Substitutions in a minibinder against a bacterial DUF1579 protein

The starting design was a 64-residue minibinder that laid four strands against a mostly strand-built surface of its target, a bacterial DUF1579 domain-containing protein. All structures here were computed, and every statement about binding is a prediction drawn from a modelled interface, with nothing measured.

Target sequence: MTAPALSERLFAAGPHPDLGEHAATYGRLIGSWRGEYRDPHPAGDEVGPLEVHFGWALEGRAVQDVWLVPDAAAATRRRIMYGTTLRVFDATAKLWRVDWFNARRGAHVHLVGRRIGDDIVQTGYWDDRPQRWCFREVGADAFTWEAHGLDDDGVGWRLQTRFRLIRVR

Starting binder sequence: MNMDELIKRYGELFAGVYKSPDYLQIEIKKSALEEMLAVLGDFHVAITEALDPDNIILMLKEKR

Here is the predicted structure of the unmutated complex.
Amino acid sequence: MTAPALSERLFAAGPHPDLGEHAATYGRLIGSWRGEYRDPHPAGDEVGPLEVHFGWALEGRAVQDVWLVPDAAAATRRRIMYGTTLRVFDATAKLWRVDWFNARRGAHVHLVGRRIGDDIVQTGYWDDRPQRWCFREVGADAFTWEAHGLDDDGVGWRLQTRFRLIRVR
Amino acid sequence: MNMDELIKRYGELFAGVYKSPDYLQIEIKKSALEEMLAVLGDFHVAITEALDPDNIILMLKEKR
């Protein structure tokens, strides 16, 4: 017998029963997805490919993902992304604690995640700047992901990037 | 006023609360928004939607 490896301690086949109804917040995302980012710009949007993979982790009490812009596409673009998010349910607050790390930039963002109807809304701060990152129109085969930052007037939310993802079967 | 004092003095208005070392998020009824804003002078405030359509989320960070 061999000792368990990291992947064996990390990987879980499904949600933990203690999540109950809250398993559904991120549970529809489980699996692999490919698509495009689109970053608005006055001179023309910057568009490129990405992929994301979601799985149950830590006894099914967490959801972990990996987001990647492939290196070949990044060679001529400014979007540098290879990162992971760990999402853990907080039963006291009835919300998800969400921590994103972009390993290629050494960046970290902490958010809280809430189900809002058919969407998942994640809010927090990148340094001192409010951020709102949403999964929208989540279906069996597609979803949209959007990042907004707060406008200079302190009231409006401005779109910073949009991803369109299609499930890989 | 800091995050701990806010929670202690006004926590009965909160339908939900999340605290980290750096910021606070509170859920309140929309009808309580004006009253709450009146006491948040020491905080940067951003507003976002809540699941309950009668409620709203305030994202709060203490001013430096």

On the binder's first two strands, Tyr18 hydrogen-bonded to target Arg97 and His110, Tyr23 lay against His110 and Tyr125, and Gln25 hydrogen-bonded to Arg114 and Thr123. The third strand reached target Pro130, Leu150 and Trp157, and the following loop rested on Ile116. On the fourth, binder Met59 packed across target residues 123 to 125, Pro130 and Trp157. Each variant was built on the best design so far, the incumbent, and compared with it.

The first variant combined V45T, E49F and I57A, and was far inferior by the score. Binder Val45 had grazed target Gly154, Glu49 had rested on Ile116, and Ile57 had packed against Arg114. No reliable bound arrangement emerged, and the loss could not be assigned to any one substitution.

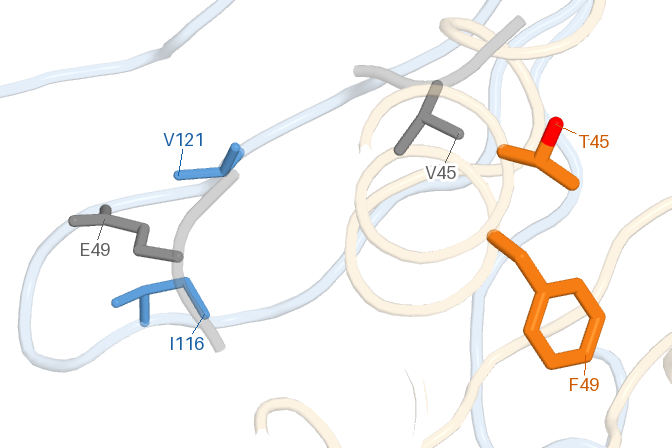
E49F and V45T laid onto the earlier pose near target Ile116 and Val121, with old side chains gray, new ones orange and target residues blue. These views use one predicted model apiece and draw its polar contacts as dashes; the text goes by what most predictions agree on, which may be fewer bonds.

With K61L, predicted binding was sharply reduced. Binder Lys61, on the fourth strand, had packed against target Tyr125 and formed a salt bridge with Asp128. Leucine cannot pair with that charge, which may have mattered in this background, but the model could not place the variant with confidence.

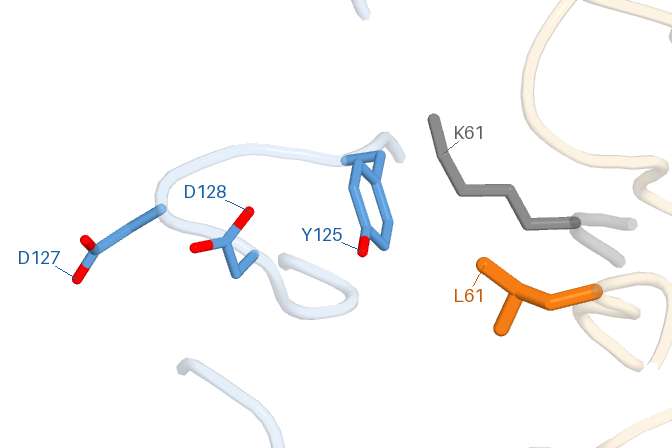
K61L beside target Tyr125, Asp127 and Asp128.

The variant carrying E34P, I47K and L51D was predicted to bind more weakly. Binder Lys47 kept the backbone hydrogen bond to target Trp157, and Asp51 still touched Ile116. Elsewhere, binder Gln25 lost its bond to target Arg114, Met59 its backbone bond to Tyr125, and Thr48 its packing on Thr123. Pro34 had no steady target contact, though proline in a helix could have disturbed the fold.

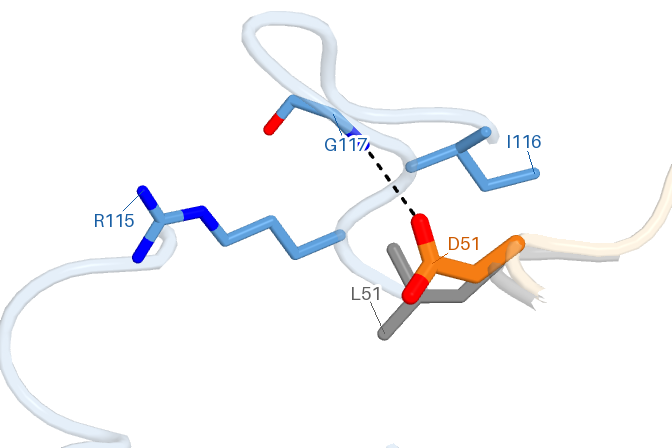
L51D beside target Arg115, Ile116 and Gly117.

Y18F, I47V and A50V together were inferior by the score. Without the tyrosine hydroxyl, binder Phe18 still packed on target Leu95, Arg97 and Val112 but formed neither hydrogen bond. Binder Val47 kept its backbone bond, and Val50 only brushed the target. The lost bonds were a plausible cause, though not an isolated one.

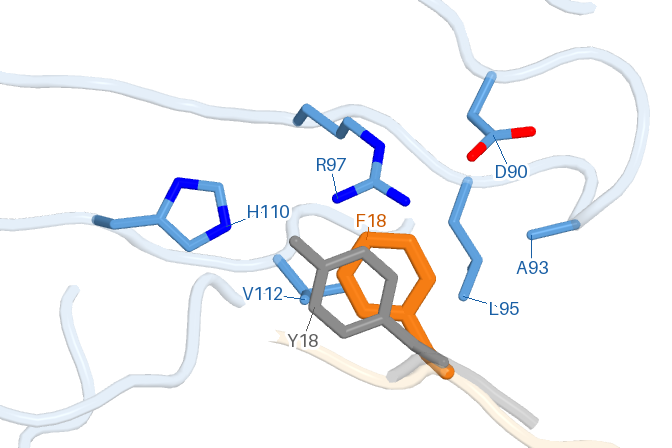
Y18F among target Leu95, Arg97, His110 and Val112.

A46Y greatly reduced predicted binding. Binder Ala46, on the third strand, had fitted against target Pro130 and Leu150. The tyrosine variant found no dependable pose, suggesting too little room for a ring.

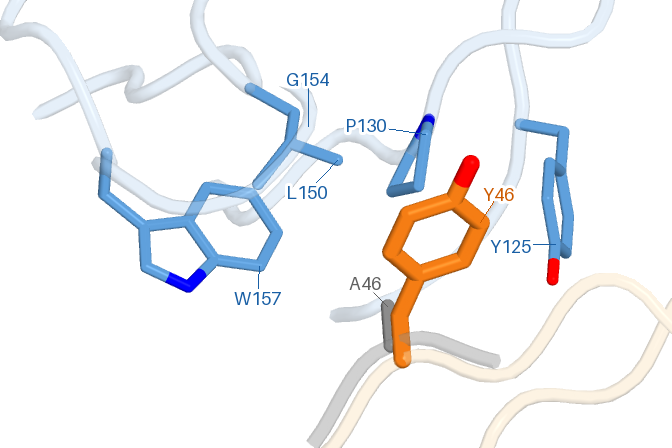
A46Y near target Pro130, Leu150 and Trp157.

Two positions along, T48Y was predicted to bind much more weakly. Binder Thr48 had packed on target Thr123, and with tyrosine the placement became uncertain. Crowding was again a reasonable inference.

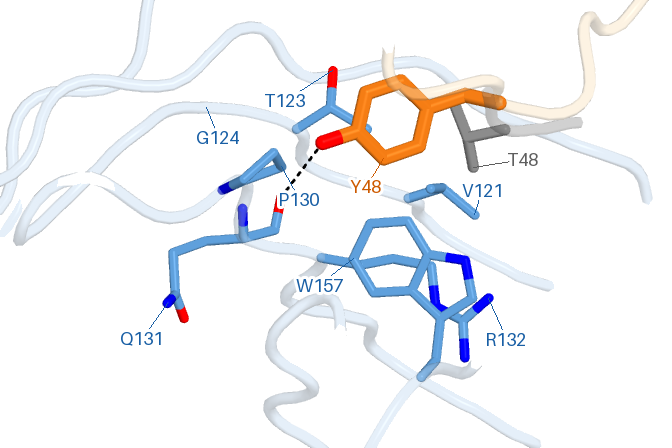
T48Y near target Val121, Thr123 and Arg132.

The I57D variant was far inferior by the score. Binder Ile57 had lain against target Arg114, and although aspartate might seem a natural partner for arginine, no convincing complex resulted. Perhaps the position needed isoleucine's nonpolar packing, or its preference for strands, more than a complementary charge.

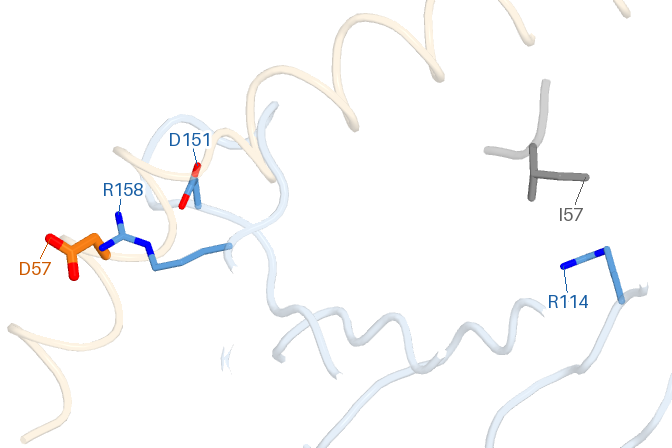
I57D laid onto the earlier pose, with target Arg114, Asp151 and Arg158.

Y18A improved predicted binding. Of the target residues the tyrosine had touched, binder Ala18 kept only Val112, but its neighbours stepped in: the Lys19 backbone bonded to target Arg97, and Ser20 to both Arg97 and His110. Removing the ring apparently let the binder satisfy the same polar groups another way. This variant became the incumbent.

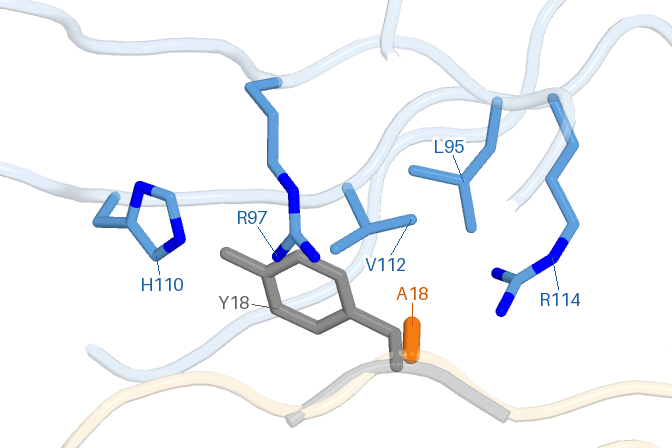
Y18A near target Leu95, Arg97, His110 and Val112.

On this Ala18 background, K61L left predicted binding essentially unchanged. Binder Leu61 packed on target Tyr125 and Asp128 without the salt bridge, while Leu60 gained a backbone bond to Tyr125 and Thr48 lost contact with Thr123. The salt bridge was evidently dispensable here, in contrast to the earlier result. The incumbent stayed.

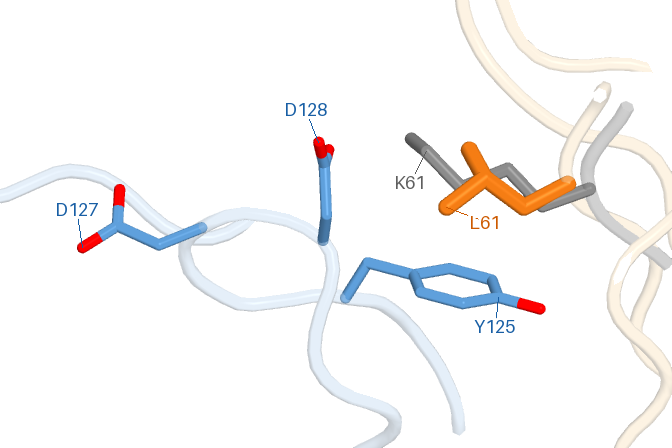
K61L in the Ala18 background, beside target Tyr125 and Asp128.

Next came A18Y, Y23F and K61L, a combination superior by the score. Binder Tyr18 reclaimed the bonds to target Arg97 and His110 from Lys19 and Ser20. Binder Phe23 gave up a hydrogen bond to the target His110 backbone but added Val112 to its packing on His110, Gly124 and Tyr125. Binder Leu61 again replaced the salt bridge with packing alone, and Leu60 bonded to target Tyr125.

This sequence differed from the first K61L variant only by Y23F, so phenylalanine made the difference in that setting, perhaps by seating the ring better. All three substitutions passed into the new incumbent.

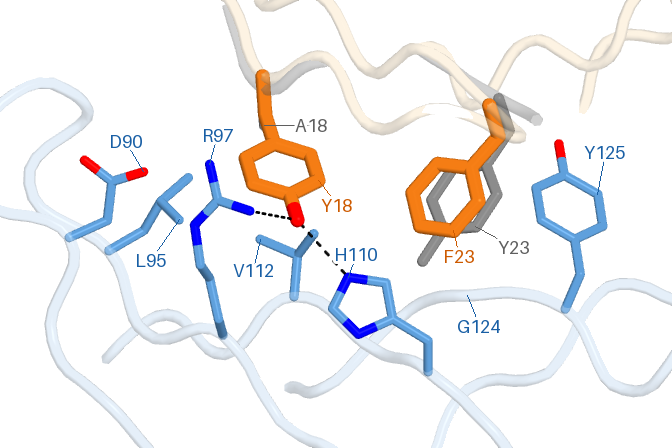
Y23F and A18Y near target Arg97, His110, Val112 and Tyr125.

L60I was predicted to bind more weakly. Binder residue 60 lost its backbone bond to target Tyr125, and Gln25 lost its packing on Val112 and its bonds to Arg114 and the Thr123 backbone. A new contact between binder Asp22 and target Tyr125 did not compensate. Branching closer to the backbone may have shifted how the strands sat.

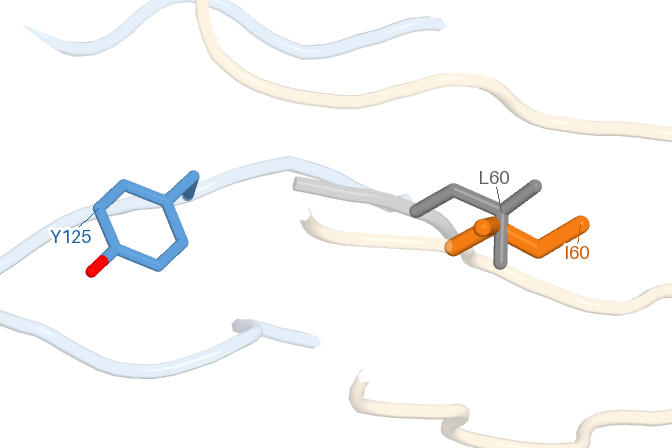
L60I beside target Tyr125.

With G16N, predicted binding was about the same. Binder Gly16, on the first strand, had made no steady contact, whereas asparagine touched target Ala93 and hydrogen-bonded to its backbone. The extra bond brought no clear benefit and was not carried forward.

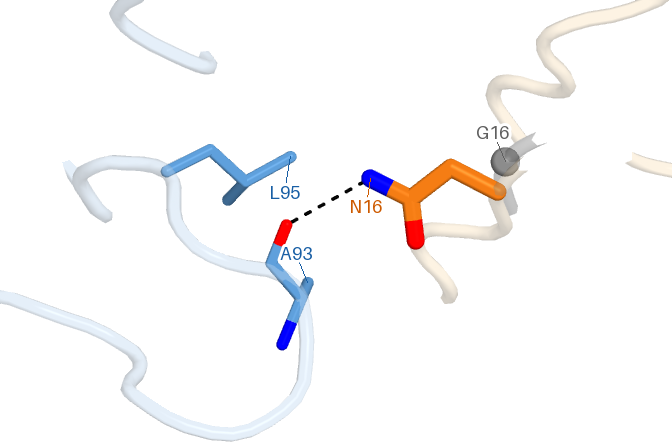
G16N near target Ala93 and Leu95.

The variant with Y18E, Q25D and L61R was far inferior by the score. It removed binder Tyr18's ring, shortened Gln25 and replaced Leu61. Each new charge had a potential partner on the target, in Arg97, Arg114 and Asp128 respectively, yet no trustworthy pose appeared, and the individual effects stayed unresolved.

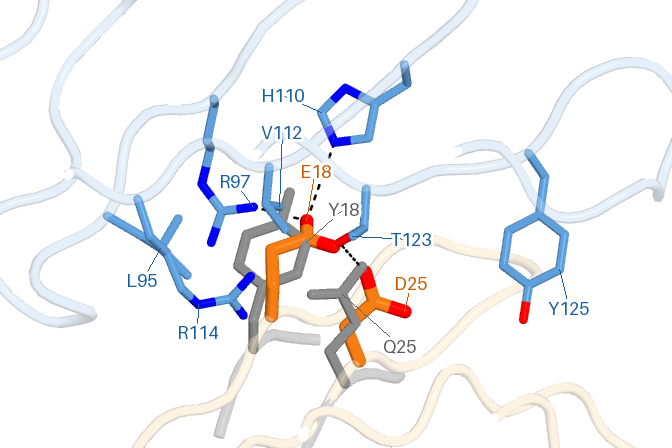
Y18E and Q25D near target Arg97, His110, Arg114 and Thr123.

Q25N alone strongly reduced predicted binding. Binder Gln25 had packed on target Val112 while bonding to Arg114 and to both the side chain and backbone of Thr123. Asparagine offers the same amide one carbon shorter, and the complex became uncertain, so reach probably mattered.

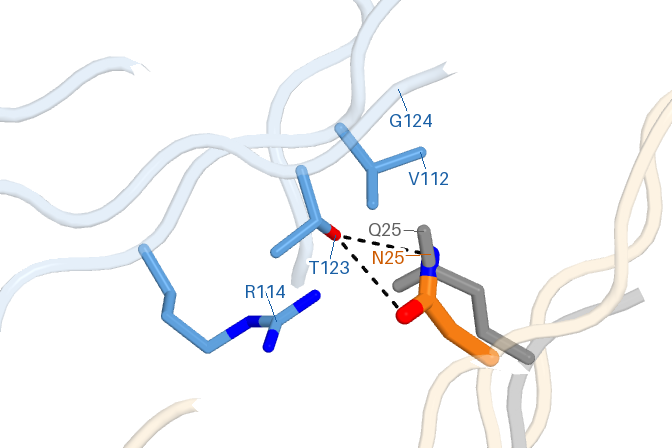
Q25N near target Val112, Arg114 and Thr123.

F23T was predicted to bind far more weakly. Binder Phe23 had spanned target His110, Val112, Gly124 and Tyr125, whereas threonine reached only Tyr125. Binder Gln25 and Thr48 also lost packing, which suggested that the ring helped seat the surrounding interface.

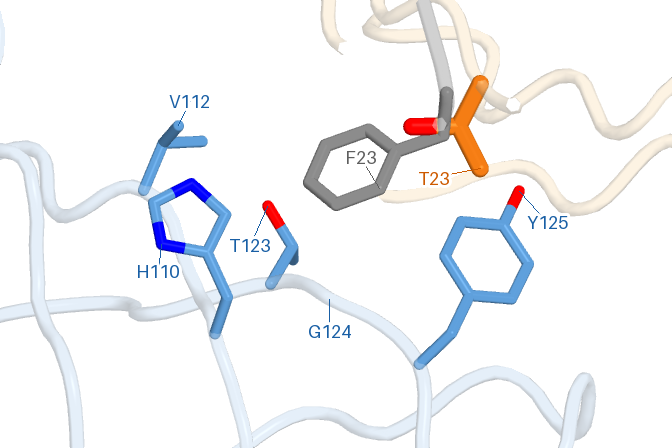
F23T near target His110, Val112, Gly124 and Tyr125.

Combining F23H, I57F and L60F gave a large drop in predicted binding. A more polar ring replaced binder Phe23, and bulkier ones replaced Ile57, beside target Arg114, and Leu60, beside Tyr125. Without a credible pose, polarity and crowding could not be told apart as causes.

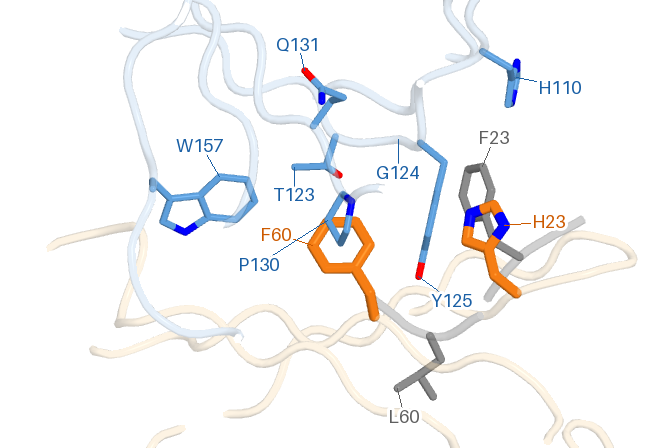
F23H and L60F near target His110, Tyr125 and Trp157.

L51D, this time alone, was superior by the score. In the binder's loop, Asp51 kept leucine's contact with target Ile116 and added a hydrogen bond to the Gly117 backbone, plausibly anchoring this edge. That bond had been absent when L51D appeared with E34P and I47K, so the earlier loss may have reflected those companions or the older background. This variant became the incumbent.

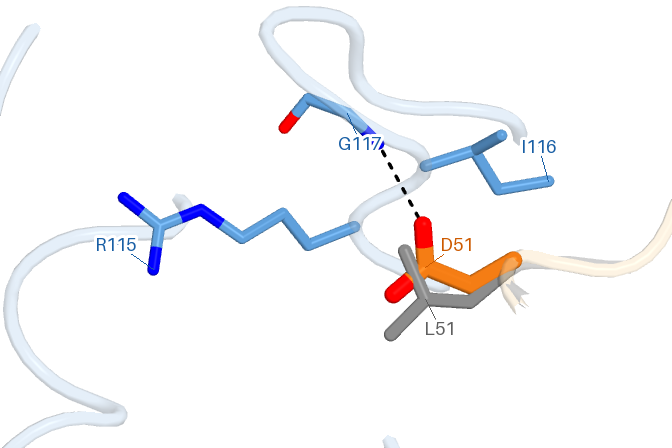
L51D as a single substitution, beside target Arg115, Ile116 and Gly117.

V17S left predicted binding effectively unchanged. Valine and serine at this first-strand binder position both only skimmed target Ala93, so little was at stake, and Val17 stayed.

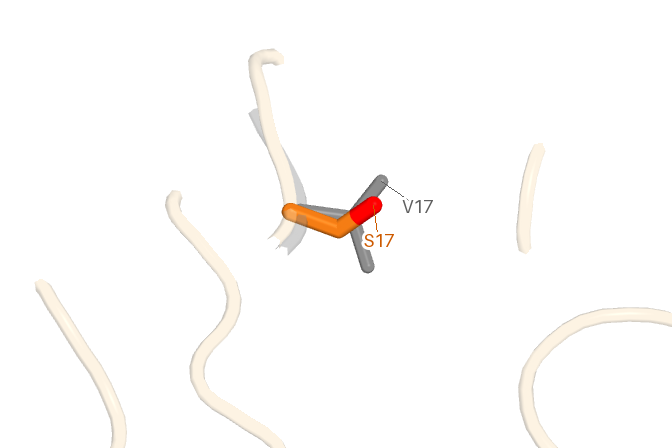
V17S, with no target residue close enough to be drawn.

Y18E, Q25L and E49L together were predicted to bind much more weakly. Binder Tyr18 lost its ring, Gln25 lost the amide that had bonded to target Arg114 and Thr123, and Glu49, beside Ile116, became nonpolar. The model gave no secure placement. Losing the amide would fit the sensitivity seen with Q25N, but it was not tested separately.

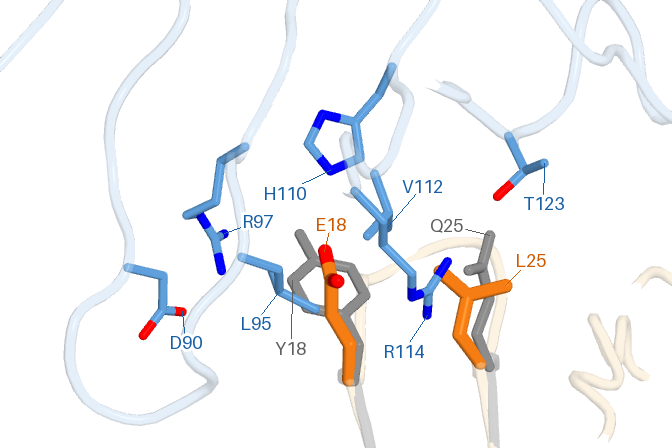
Y18E and Q25L laid onto the earlier pose, near target Arg97, His110, Arg114 and Thr123.

The best design overall therefore differed from the start by Y23F, L51D and K61L. It was far superior to the start by the score, and its interface was modelled with confidence.

Final binder sequence: MNMDELIKRYGELFAGVYKSPDFLQIEIKKSALEEMLAVLGDFHVAITEADDPDNIILMLLEKR

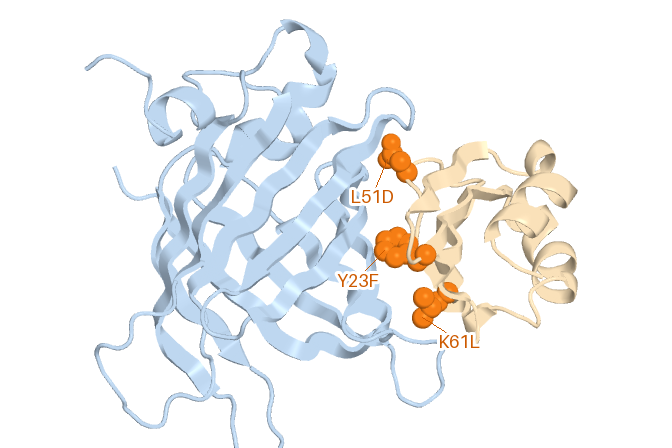
The whole final complex, with the target pale blue, the binder pale orange and the side chains that differ from the start as orange spheres.

For this target, the predictions favored a phenylalanine at binder position 23, over target His110, Val112, Gly124 and Tyr125, and a full-length glutamine at 25, reaching Arg114 and Thr123. They favored hydrogen-bonding partners for target Arg97 and His110, supplied by binder Tyr18 or by Lys19 and Ser20 beside an alanine. Binder Met59, never varied, packed broadly, while backbone bonds tied Ile47 to target Trp157 and Met59 and Leu60 to Tyr125. At the edges, the predictions favored aspartate at binder position 51, facing target Gly117, and accepted leucine at 61 in some backgrounds.

They disfavored bulky tyrosines at binder positions 46 and 48, shorter side chains at 23 and 25, isoleucine at 60, and aspartate in place of Ile57. Across these variants, predicted binding seemed to depend more on side-chain fit and well-placed hydrogen bonds than on putting opposite charges near the target's charged residues.